The target is a CSD (cold-shock domain) protein from Gammaproteobacteria: MSKETGYINAFNDFKGFGFIRREKGKDVYFSIDDFETEVEFEAVSVGLQVAFLVKKEAKGPKAFCIEFS

The starting binder is an antibody Fv: VH: QVQLVESGGGVVRPGRSLRLSCAASGFTFRKFQMNWVRQAPGKGLEWVAYIRPRSDSAYYRDSVKGRFTISRDDSKNTLYLQMNSLRTEDTAVYYCARDFLPGSSSSNDDLGVEVWGLGTTVTVSS VL: DIVMTQSPLSLSVTPGEPASISCRSSQSLVFSEGYDILDWYLQKPGHSPQLLIYLVSNRASGVPDRFSGSGSGTEYTLKISRVEAEDVGVYYCMQSLKNSPTFGQGTKLEIK

The two are predicted to dock like this:
Amino acid sequence: MSKETGYINAFNDFKGFGFIRREKGKDVYFSIDDFETEVEFEAVSVGLQVAFLVKKEAKGPKAFCIEFS
Amino acid sequence: QVQLVESGGGVVRPGRSLRLSCAASGFTFRKFQMNWVRQAPGKGLEWVAYIRPRSDSAYYRDSVKGRFTISRDDSKNTLYLQMNSLRTEDTAVYYCARDFLPGSSSSNDDLGVEVWGLGTTVTVSS
Amino acid sequence: DIVMTQSPLSLSVTPGEPASISCRSSQSLVFSEGYDILDWYLQKPGHSPQLLIYLVSNRASGVPDRFSGSGSGTEYTLKISRVEAEDVGVYYCMQSLKNSPTFGQGTKLEIK
């Protein structure tokens, strides 16, 4: 099981969700609760590099097991 | 089973204070951002304040800044709104609301639905 | 603050007929490629608000498929394909793109 890498392209700091941009494919949806460890809202900003797993759902790809890289 | 119950509303004169409480059950309270939303009689919804999970970071609508304080006690699963220097325009039903968390990857999938309390009524009149 | 303007403010619909509610924002609600941060709520008479649609077009759990949402940028629409008696209430759009969420004025739906 290998993680993809990308960067946080957008983060809605009210609702705590956003999108990770990766080299190929659609942007991947994430929630701040999808990080491997608890992360404060203030630790998440646009441009930060992340590693993550992707699951496909009916509404599109969603990230989980997210960590800063 | 997820439940939010507001209390502390009442009738007060302008310039007085009230403290609202919202008791939460059926979910892991400390993980969620919490909100107060109000609705004046016969009017629409108006966001008042929110507070981040596990944090003192709070945000307010301009008309209540400096008068209202949102706070949380995660050990008691309770959200508060301290309302000082009340004005007649603060008259409303006040709802406690848990934020929606779409797309959670863990046991939180069944908690991805936004939850609202039944509201508590605040009347400010002379 | 982003101003949300709903149209119409009131509508009266014969049961079984469609209904359409518009919501316009004073600024773009585009958050990321193809995603606009716009939700719809219903407040039934005597009840708390409930989430109907999130992120423009996604139905919340338990919401019938006769409800659908569409739109982008600054203009959004909620449609009910066949209005039922239980759909009576006030509908609100809400943006949460910024730290200061704002609601539309509400649209009251009644049955003729």
């Amino acid at each position: 099981m290998s993680k993809e890498t990308g960067y946080i392209n957008a983060f809605n700091d009210f609702k705590g969700f956003g999108f990770i941009r990766r080299e190929k494919g659609k942007d991947v949806y994430f929630s701040i609760d999808d990080f491997e460890t608890e992360v404060e809202f203030e630790a998440v900003s646009v441009g930060l590099q992340v590693a993550f797993l992707v699951k496909k759902e009916a509404k599109g790809p969603k990230a989980f097991c997210i960590e800063f890289s | 089973q997820v439940q939010l119950v507001e209390s502390g509303g009442g009738v007060v004169r302008p310039g007085r204070s009230l403290r609202l409480s919202c008791a939460a059950s059926g979910f892991t309270f400390r993980k969620f951002q919490m909100n107060w939303v109000r609705q004046a009689p016969g009017k629409g919804l108006e966001w008042v304040a929110y507070i981040r999970p596990r944090s003192d970071s709070a945000y307010y609508r301009d008309s209540v800044k400096g008068r209202f304080t949102i706070s949380r006690d995660d050990s008691k699963n309770t959200l508060y709104l301290q309302m000082n220097s009340l004005r007649t325009e603060d008259t409303a039903v006040y709802y406690c609301a848990r934020d929606f968390l779409p797309g959670s990857s863990s046991s939180n999938d069944d908690l991805g639905v936004e939850v609202w309390g039944l509201g508590t009524t605040v009347t400010v009149s002379s | 603050d982003i101003v949300m303007t709903q149209s119409p403010l009131s509508l009266s619909v014969t049961p079984g007929e469609p209904a359409s509610i518009s919501c316009r924002s004073s600024q773009s609600l585009v958050f990321s490629e193809g995603y606009d941060i716009l939700d719809w709520y219903l407040q039934k008479p005597g009840h708390s608000p409930q989430l109907l649609i999130y992120l423009v077009s996604n139905r919340a759990s338990g919401v019938p498929d006769r409800f659908s949402g569409s739109g982008s940028g600054t203009e959004y629409t909620l449609k009910i394909s066949r209005v039922e008696a239980e759909d009576v209430g006030v509908y609100y759009c809400m943006q949460s793109l910024k730290n200061s969420p704002t609601f539309g004025q509400g649209t009251k739906l009644e049955i003729k």

Binder residues carry the prefix H: (heavy chain) or L: (light chain) and are numbered sequentially along each chain. Target residues have no prefix. Every structure and binding effect described here is a computational prediction rather than a measurement.

The site combines aromatic strand residues (F17, F19, Y29), a loop bearing D13, F14 and K15, and an acidic stretch from D33 to E42. At the start, the binder's CDR-L1 loop covers F17 and F19, both chains meet around F14, and heavy-chain arginines pair with D13, E38 and E42. Each candidate is built from and compared with the template, the best design so far.

## Candidate 1: H:N35H

How does H:N35H compare with the template? It probably matches it in predicted binding, so the template stays.

In CDR-H1, H:N35 only grazes F14, whereas the histidine ring rests against it. Meanwhile, H:R52 loses its hydrogen bond to the D13 backbone, and the two effects may cancel.

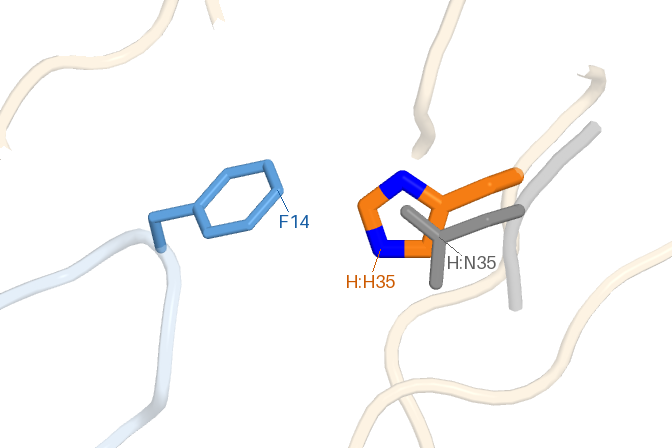
H:N35H beside F14, with the old side chain in gray, the new one in orange and the target in blue. In every panel, a dashed line is a polar contact in that particular model; some don't hold up in repeat predictions, and the text doesn't count them.

## Candidate 2: H:R30S and H:Q33Y

Is predicted binding up, down or flat after H:R30S and H:Q33Y? Far down, and both are discarded.

In the template's CDR-H1, H:R30 forms a salt bridge with E38 and H:Q33 hydrogen-bonds to the F14 backbone. The candidate cannot be placed reliably on the target, so its contacts are unknown. Losing the charge, adding a bulky ring, or both could be responsible.

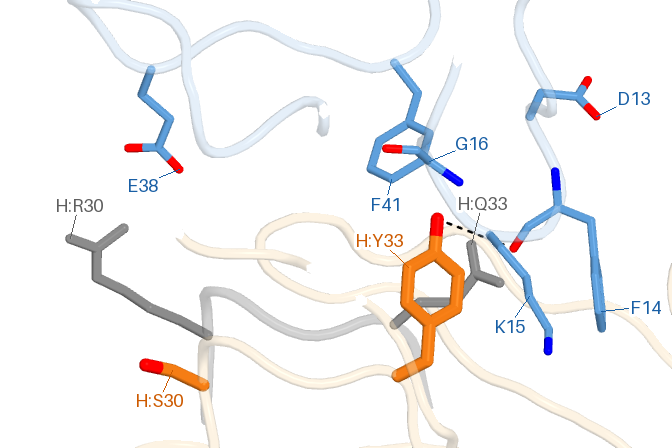
H:Q33Y and H:R30S, with target residues including F14, E38 and F41.

## Candidate 3: H:P102F and L:Y35M

Would H:P102F with L:Y35M be a gain or a loss for binding? Neither, by prediction, and the template is unchanged.

In CDR-H3, phenylalanine keeps the proline's contact with Y29 and adds F17. In CDR-L1, methionine keeps the tyrosine's contact with F19 and adds F17 and Y29. H:S105 also gains a hydrogen bond to K62. The aromatic face seems to accept other hydrophobic partners, although the added contacts bring no clear benefit.

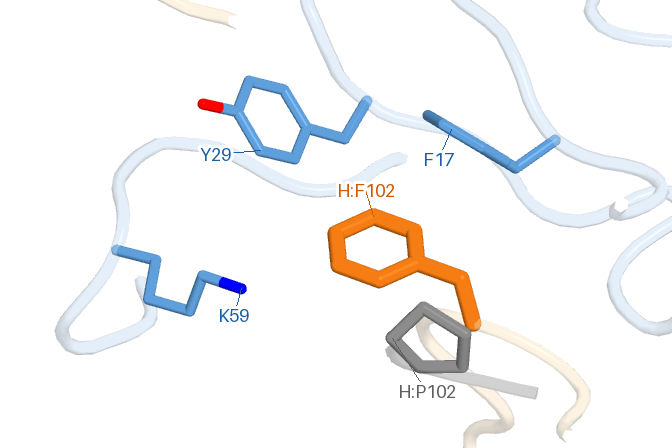
H:P102F with F17, Y29 and K59.

## Candidate 4: L:S96D

Is binding gained or reduced with L:S96D? It is predicted to be reduced, so serine stays.

L:S96 in CDR-L3 lies against F14 and hydrogen-bonds to N12 through its backbone. No dependable arrangement emerges for the aspartate version. One plausible reason is the cost of drawing a charged group out of water to sit beside a phenyl ring.

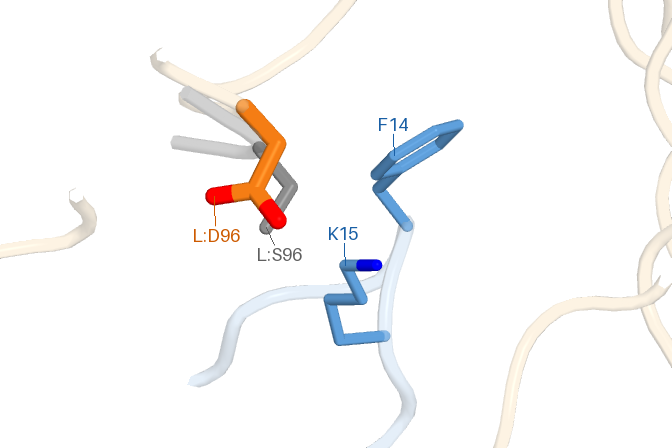
L:S96D with F14 and K15.

## Candidate 5: H:D99T and L:E33D

Do H:D99T and L:E33D make this a better binder? Yes, they are predicted to, and both enter the template.

H:D99 in CDR-H3 hardly reaches F14, while threonine packs against it, and an uncharged side chain with a methyl group may suit that ring better. In CDR-L1, L:E33D trades a salt bridge with R21 for contact with F19 and places its negative charge near that of D27.

Elsewhere, H:Y50 gains a hydrogen bond to D13 and H:S55 gains one to E42. H:R52 settles against E42 but loses its bond to the D13 backbone. Because the mutations arrive together, neither can take the credit alone.

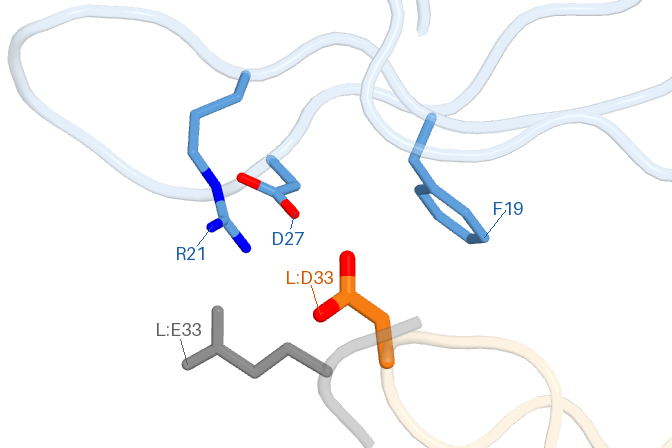
L:E33D with F19, R21 and D27.

## Candidate 6: L:L97R

How does L:L97R alter the interaction with the target? It leaves the predicted strength about the same, and leucine stays.

L:L97 in CDR-L3 hydrogen-bonds to N12 through its backbone, whereas arginine merely brushes N12. H:Y59 loses contact with D13, but L:D33 also ceases to sit near the like charge of D27, which may offset the losses.

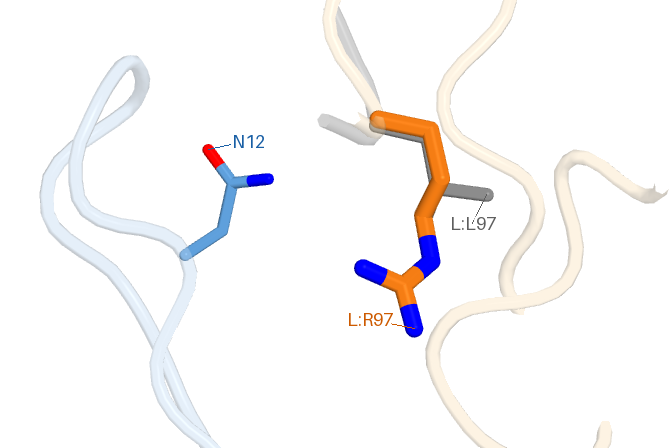
L:L97R beside N12.

## Candidate 7: L:S32Y

How does L:S32Y fare against the template? It probably outperforms it in predicted binding, and it becomes the new template.

Serine at this CDR-L1 position touches F19. Tyrosine keeps that contact and extends to D27, resting against it and forming a hydrogen bond. A ring tipped with a hydroxyl plausibly suits this border between aromatic and acidic surface. The close approach of L:D33 to D27 also disappears, as does the packing of H:R52 and H:S57 against E42.

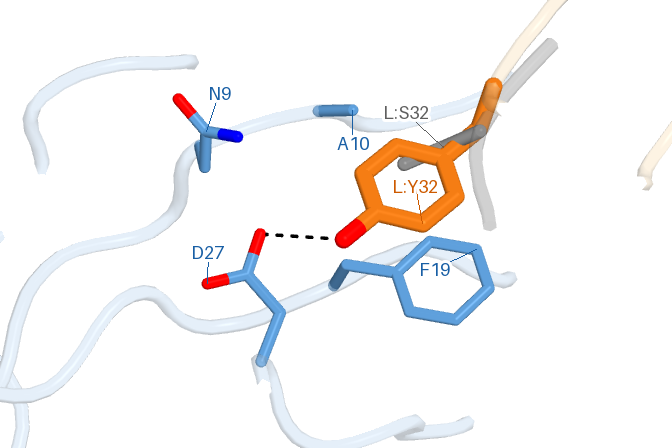
L:S32Y with N9, A10, F19 and D27.

## Candidate 8: H:Q33D and H:R52K

Up, down or flat: where does predicted binding go after H:Q33D and H:R52K? Down, so neither is kept.

H:Q33 lies against F14 and bonds to its backbone, but aspartate only skims D13, F14 and F41. Lysine in CDR-H2 preserves the arginine's salt bridge with D13 and contact with F41, and adds a bond to the D13 backbone. Light-chain contacts with K15 and K59 are lost. The looser hold on F14 is a likely cause, though the pair is not separated.

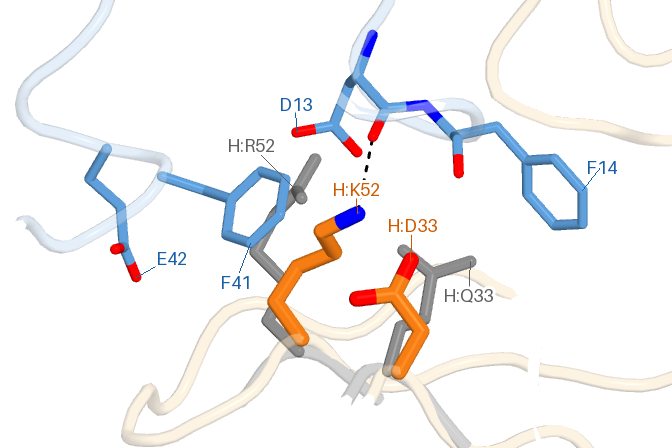
H:R52K and H:Q33D with D13, F14, F41 and E42.

## Candidate 9: H:G103N

Would H:G103N be a gain or a loss? Neither one is predicted, and glycine remains.

Both residues hydrogen-bond to K62 through the CDR-H3 backbone, which may be why the swap is tolerated. Asparagine adds contact with Y29 to no evident advantage.

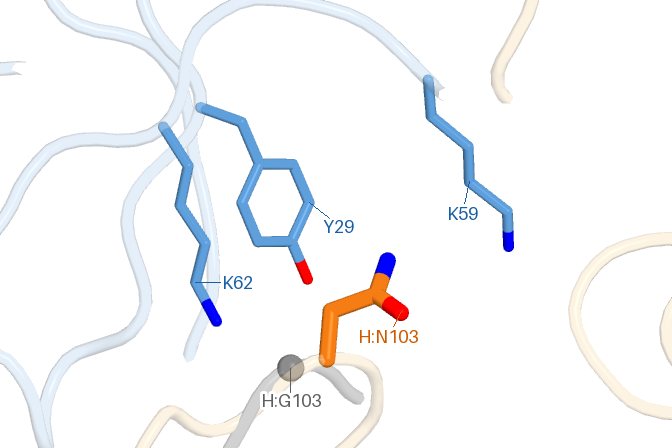
H:G103N with Y29, K59 and K62.

## Candidate 10: H:L101A and L:Y32S

Is binding gained or reduced with H:L101A and L:Y32S? Reduced, according to the prediction, and the template stands.

H:101 in CDR-H3 makes only glancing contact as either leucine or alanine. Serine at L:32 still touches F19 but gives up D27, and L:Y35 loses contact with F17. Undoing the mutation that helps on its own in candidate 7 is the likelier cause, though alanine may contribute.

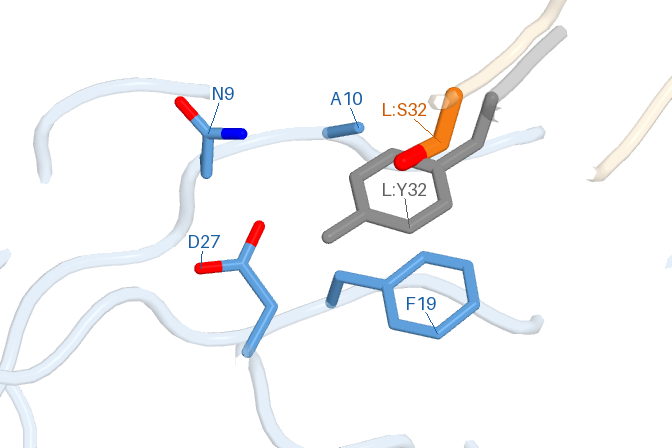
L:Y32S with N9, A10, F19 and D27.

## Candidate 11: H:Q33K

Does H:Q33K make this a better binder? Yes, by prediction it does, and lysine joins the template.

Like glutamine, lysine lies along F14 and hydrogen-bonds to its backbone, so the direct contacts do not explain the gain. Its positive charge may suit a neighborhood containing D13 and other acids. Elsewhere, H:W47 now meets F14, and H:R52 and H:S57 pack against E42. The hydrogen bond from H:S57 to E42 and the contact of L:L55 with K15 are lost.

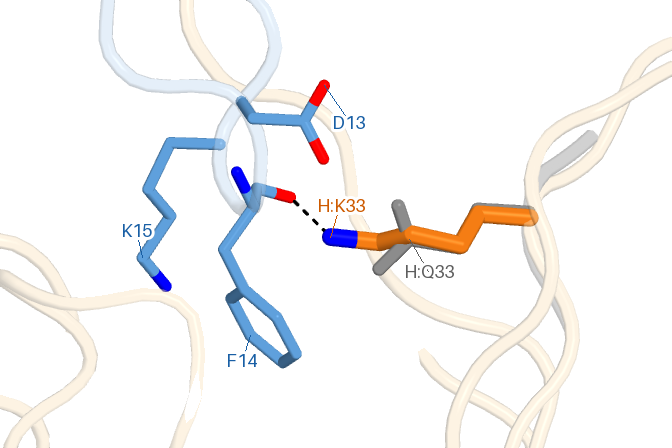
H:Q33K with D13, F14 and K15.

## Candidate 12: H:S104G and L:Y35N

How do H:S104G and L:Y35N alter the interaction? It is predicted to be diminished, and both are dropped.

H:S104 in CDR-H3 touches and hydrogen-bonds to the target's D33, which glycine scarcely reaches. L:Y35 spans F17, F19 and Y29, whereas the smaller, polar asparagine finds no lasting partner. Either loss could account for the result, despite a new contact between H:L111 and D33.

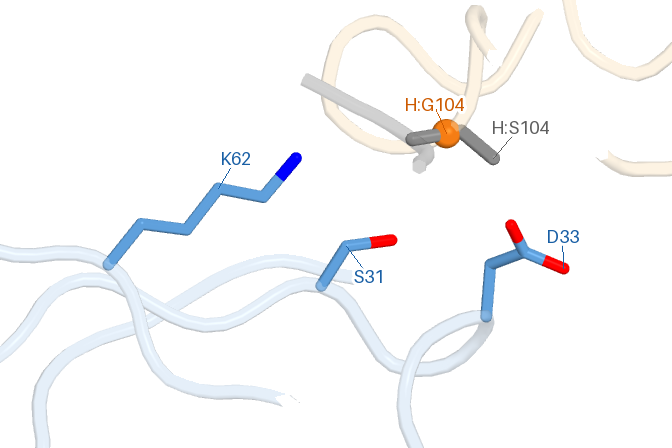
H:S104G with the target's S31, D33 and K62.

## Candidate 13: H:K33W and H:S104N

How does a candidate with H:K33W and H:S104N compare with the template? It probably underperforms it in predicted binding and is set aside.

Tryptophan touches D13, G16, I32 and F41 and bonds to the D13 backbone, but gives up lysine's hold on F14. Asparagine leaves the target's D33 for K62. The salt bridge from H:R54 to E40 also goes, along with packing against E42. The large ring may disturb its neighbors, but the lost bond to D33 could matter too.

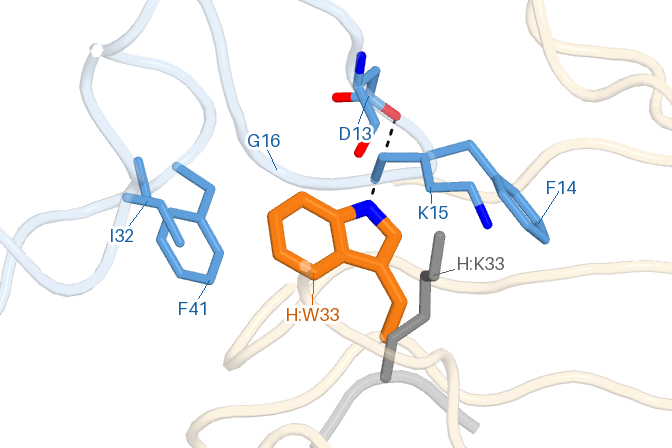
H:K33W with target residues including D13, F14, I32 and F41.

## Candidate 14: H:K33Q and L:Y32K

After H:K33Q and L:Y32K, is predicted binding up, down or flat? Down, and the template is retained.

Glutamine keeps the F14 contacts but reverses the helpful mutation of candidate 11. Lysine at L:32 still touches F19 and D27, forming a salt bridge with D27 and a hydrogen bond to N9, yet it sits near the positive R21. The reversal probably contributes, and repulsion may add to it.

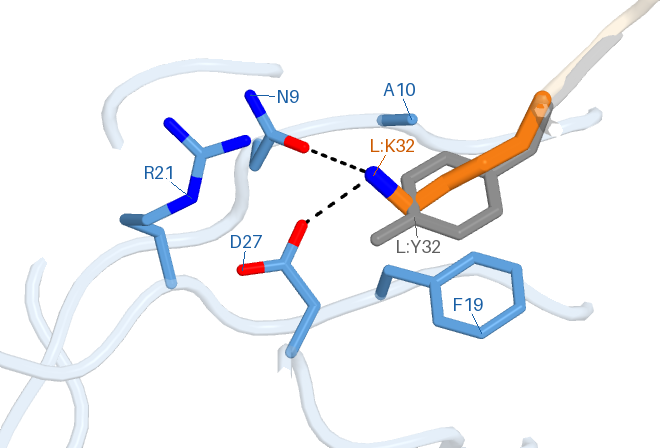
L:Y32K with N9, A10, F19, R21 and D27.

## Candidate 15: L:I37N

Would L:I37N be a gain or a loss for binding? A large predicted loss, so isoleucine stays.

L:I37 in CDR-L1 nestles against K15 and F17. Asparagine replaces this packing with a hydrogen bond to K15, and the binder shifts on the target. Some new heavy-chain contacts form, but H:R30 loses its salt bridge with E38, and H:Y50 and H:R52 lose their bonds to D13. A hydrophobic side chain here appears to help seat the whole Fv.

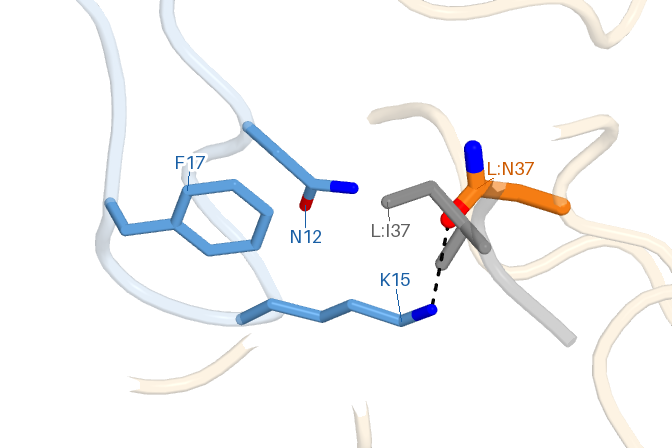
L:I37N with N12, K15 and F17.

## Candidate 16: H:P102A

Is binding gained or reduced with H:P102A? Neither; the prediction is essentially unchanged, and proline is kept.

Proline touches K15 and F17, and its backbone hydrogen-bonds to Y29. Alanine retains F17 and forms a backbone-to-backbone bond with K15 instead. A small nonpolar residue seems sufficient here.

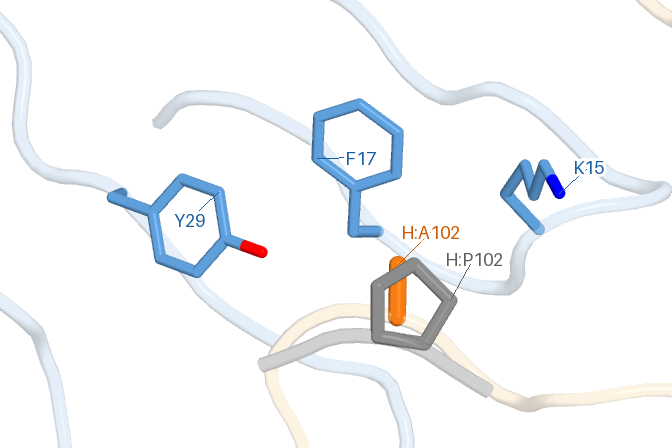
H:P102A with K15, F17 and Y29.

## Candidate 17: L:F31L and L:Y32M

Do L:F31L and L:Y32M make this a better binder? No, it is predicted to be much the same, and neither is adopted.

In CDR-L1, L:F31 covers A10 to N12 and F17 to F19, while leucine reaches only A10 and F17. Methionine keeps the tyrosine's contact with F19 but loses D27. The thinner contacts do not explain the even result, though both replacements remain sizeable and hydrophobic, which may be enough.

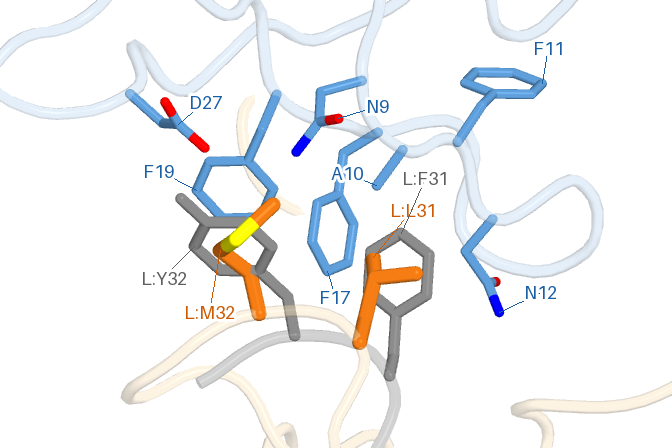
L:F31L and L:Y32M with target residues including A10, F17, F19 and D27.

## What this target wants

The best design is candidate 11, which carries H:Q33K, H:D99T, L:S32Y and L:E33D. It has a confidently modelled interface and is predicted to bind far better than the start.

Its sequence is: VH: QVQLVESGGGVVRPGRSLRLSCAASGFTFRKFKMNWVRQAPGKGLEWVAYIRPRSDSAYYRDSVKGRFTISRDDSKNTLYLQMNSLRTEDTAVYYCARTFLPGSSSSNDDLGVEVWGLGTTVTVSS VL: DIVMTQSPLSLSVTPGEPASISCRSSQSLVFYDGYDILDWYLQKPGHSPQLLIYLVSNRASGVPDRFSGSGSGTEYTLKISRVEAEDVGVYYCMQSLKNSPTFGQGTKLEIK

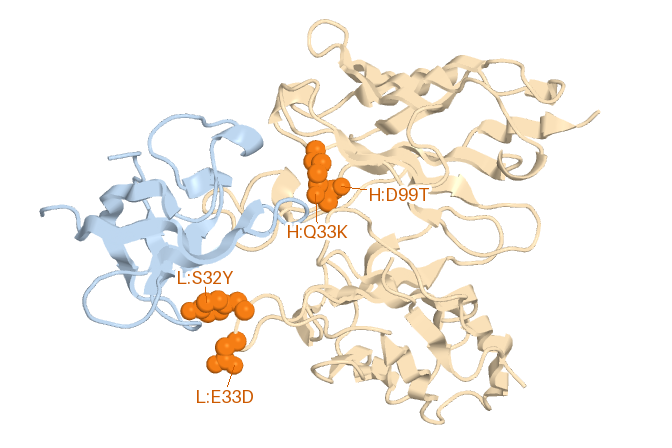
The final complex, with the target in pale blue, the binder in pale orange and the side chains that differ from the start as orange spheres.

The predictions favor enclosing F14 with uncharged side chains, here H:W47, H:Y50, H:T99, L:M94, L:S96 and L:P101, while lysine at H:33 bonds to its backbone. Aspartate near this ring looks best avoided, most clearly at L:96, where it is tested alone. Candidates with aspartate, tyrosine or tryptophan at H:33 also fall behind, although each carries a second mutation.

Over F17, F19 and Y29, the predictions favor a hydrophobic CDR-L1, with isoleucine at L:37 and large nonpolar or aromatic residues at L:31, L:32 and L:35. Tyrosine beats serine at L:32, though its bond to D27 may be dispensable. Asparagine is very costly at L:37 and suspect at L:35.

Along the acidic surface, the favored design keeps arginines at H:30, H:52 and H:54 for D13, E38 and E40, and serines at H:55, H:104 and H:105 for E42, D33 and D34. None of these is mutated alone, so their roles rest mainly on modelled contacts. H:35, L:97, H:102 and H:103 tolerate the replacements tried without improving. Overall, the predictions favor nonpolar cover for the target's rings and positive or hydroxyl-bearing partners for its acids, and extra contacts alone do not assure a gain.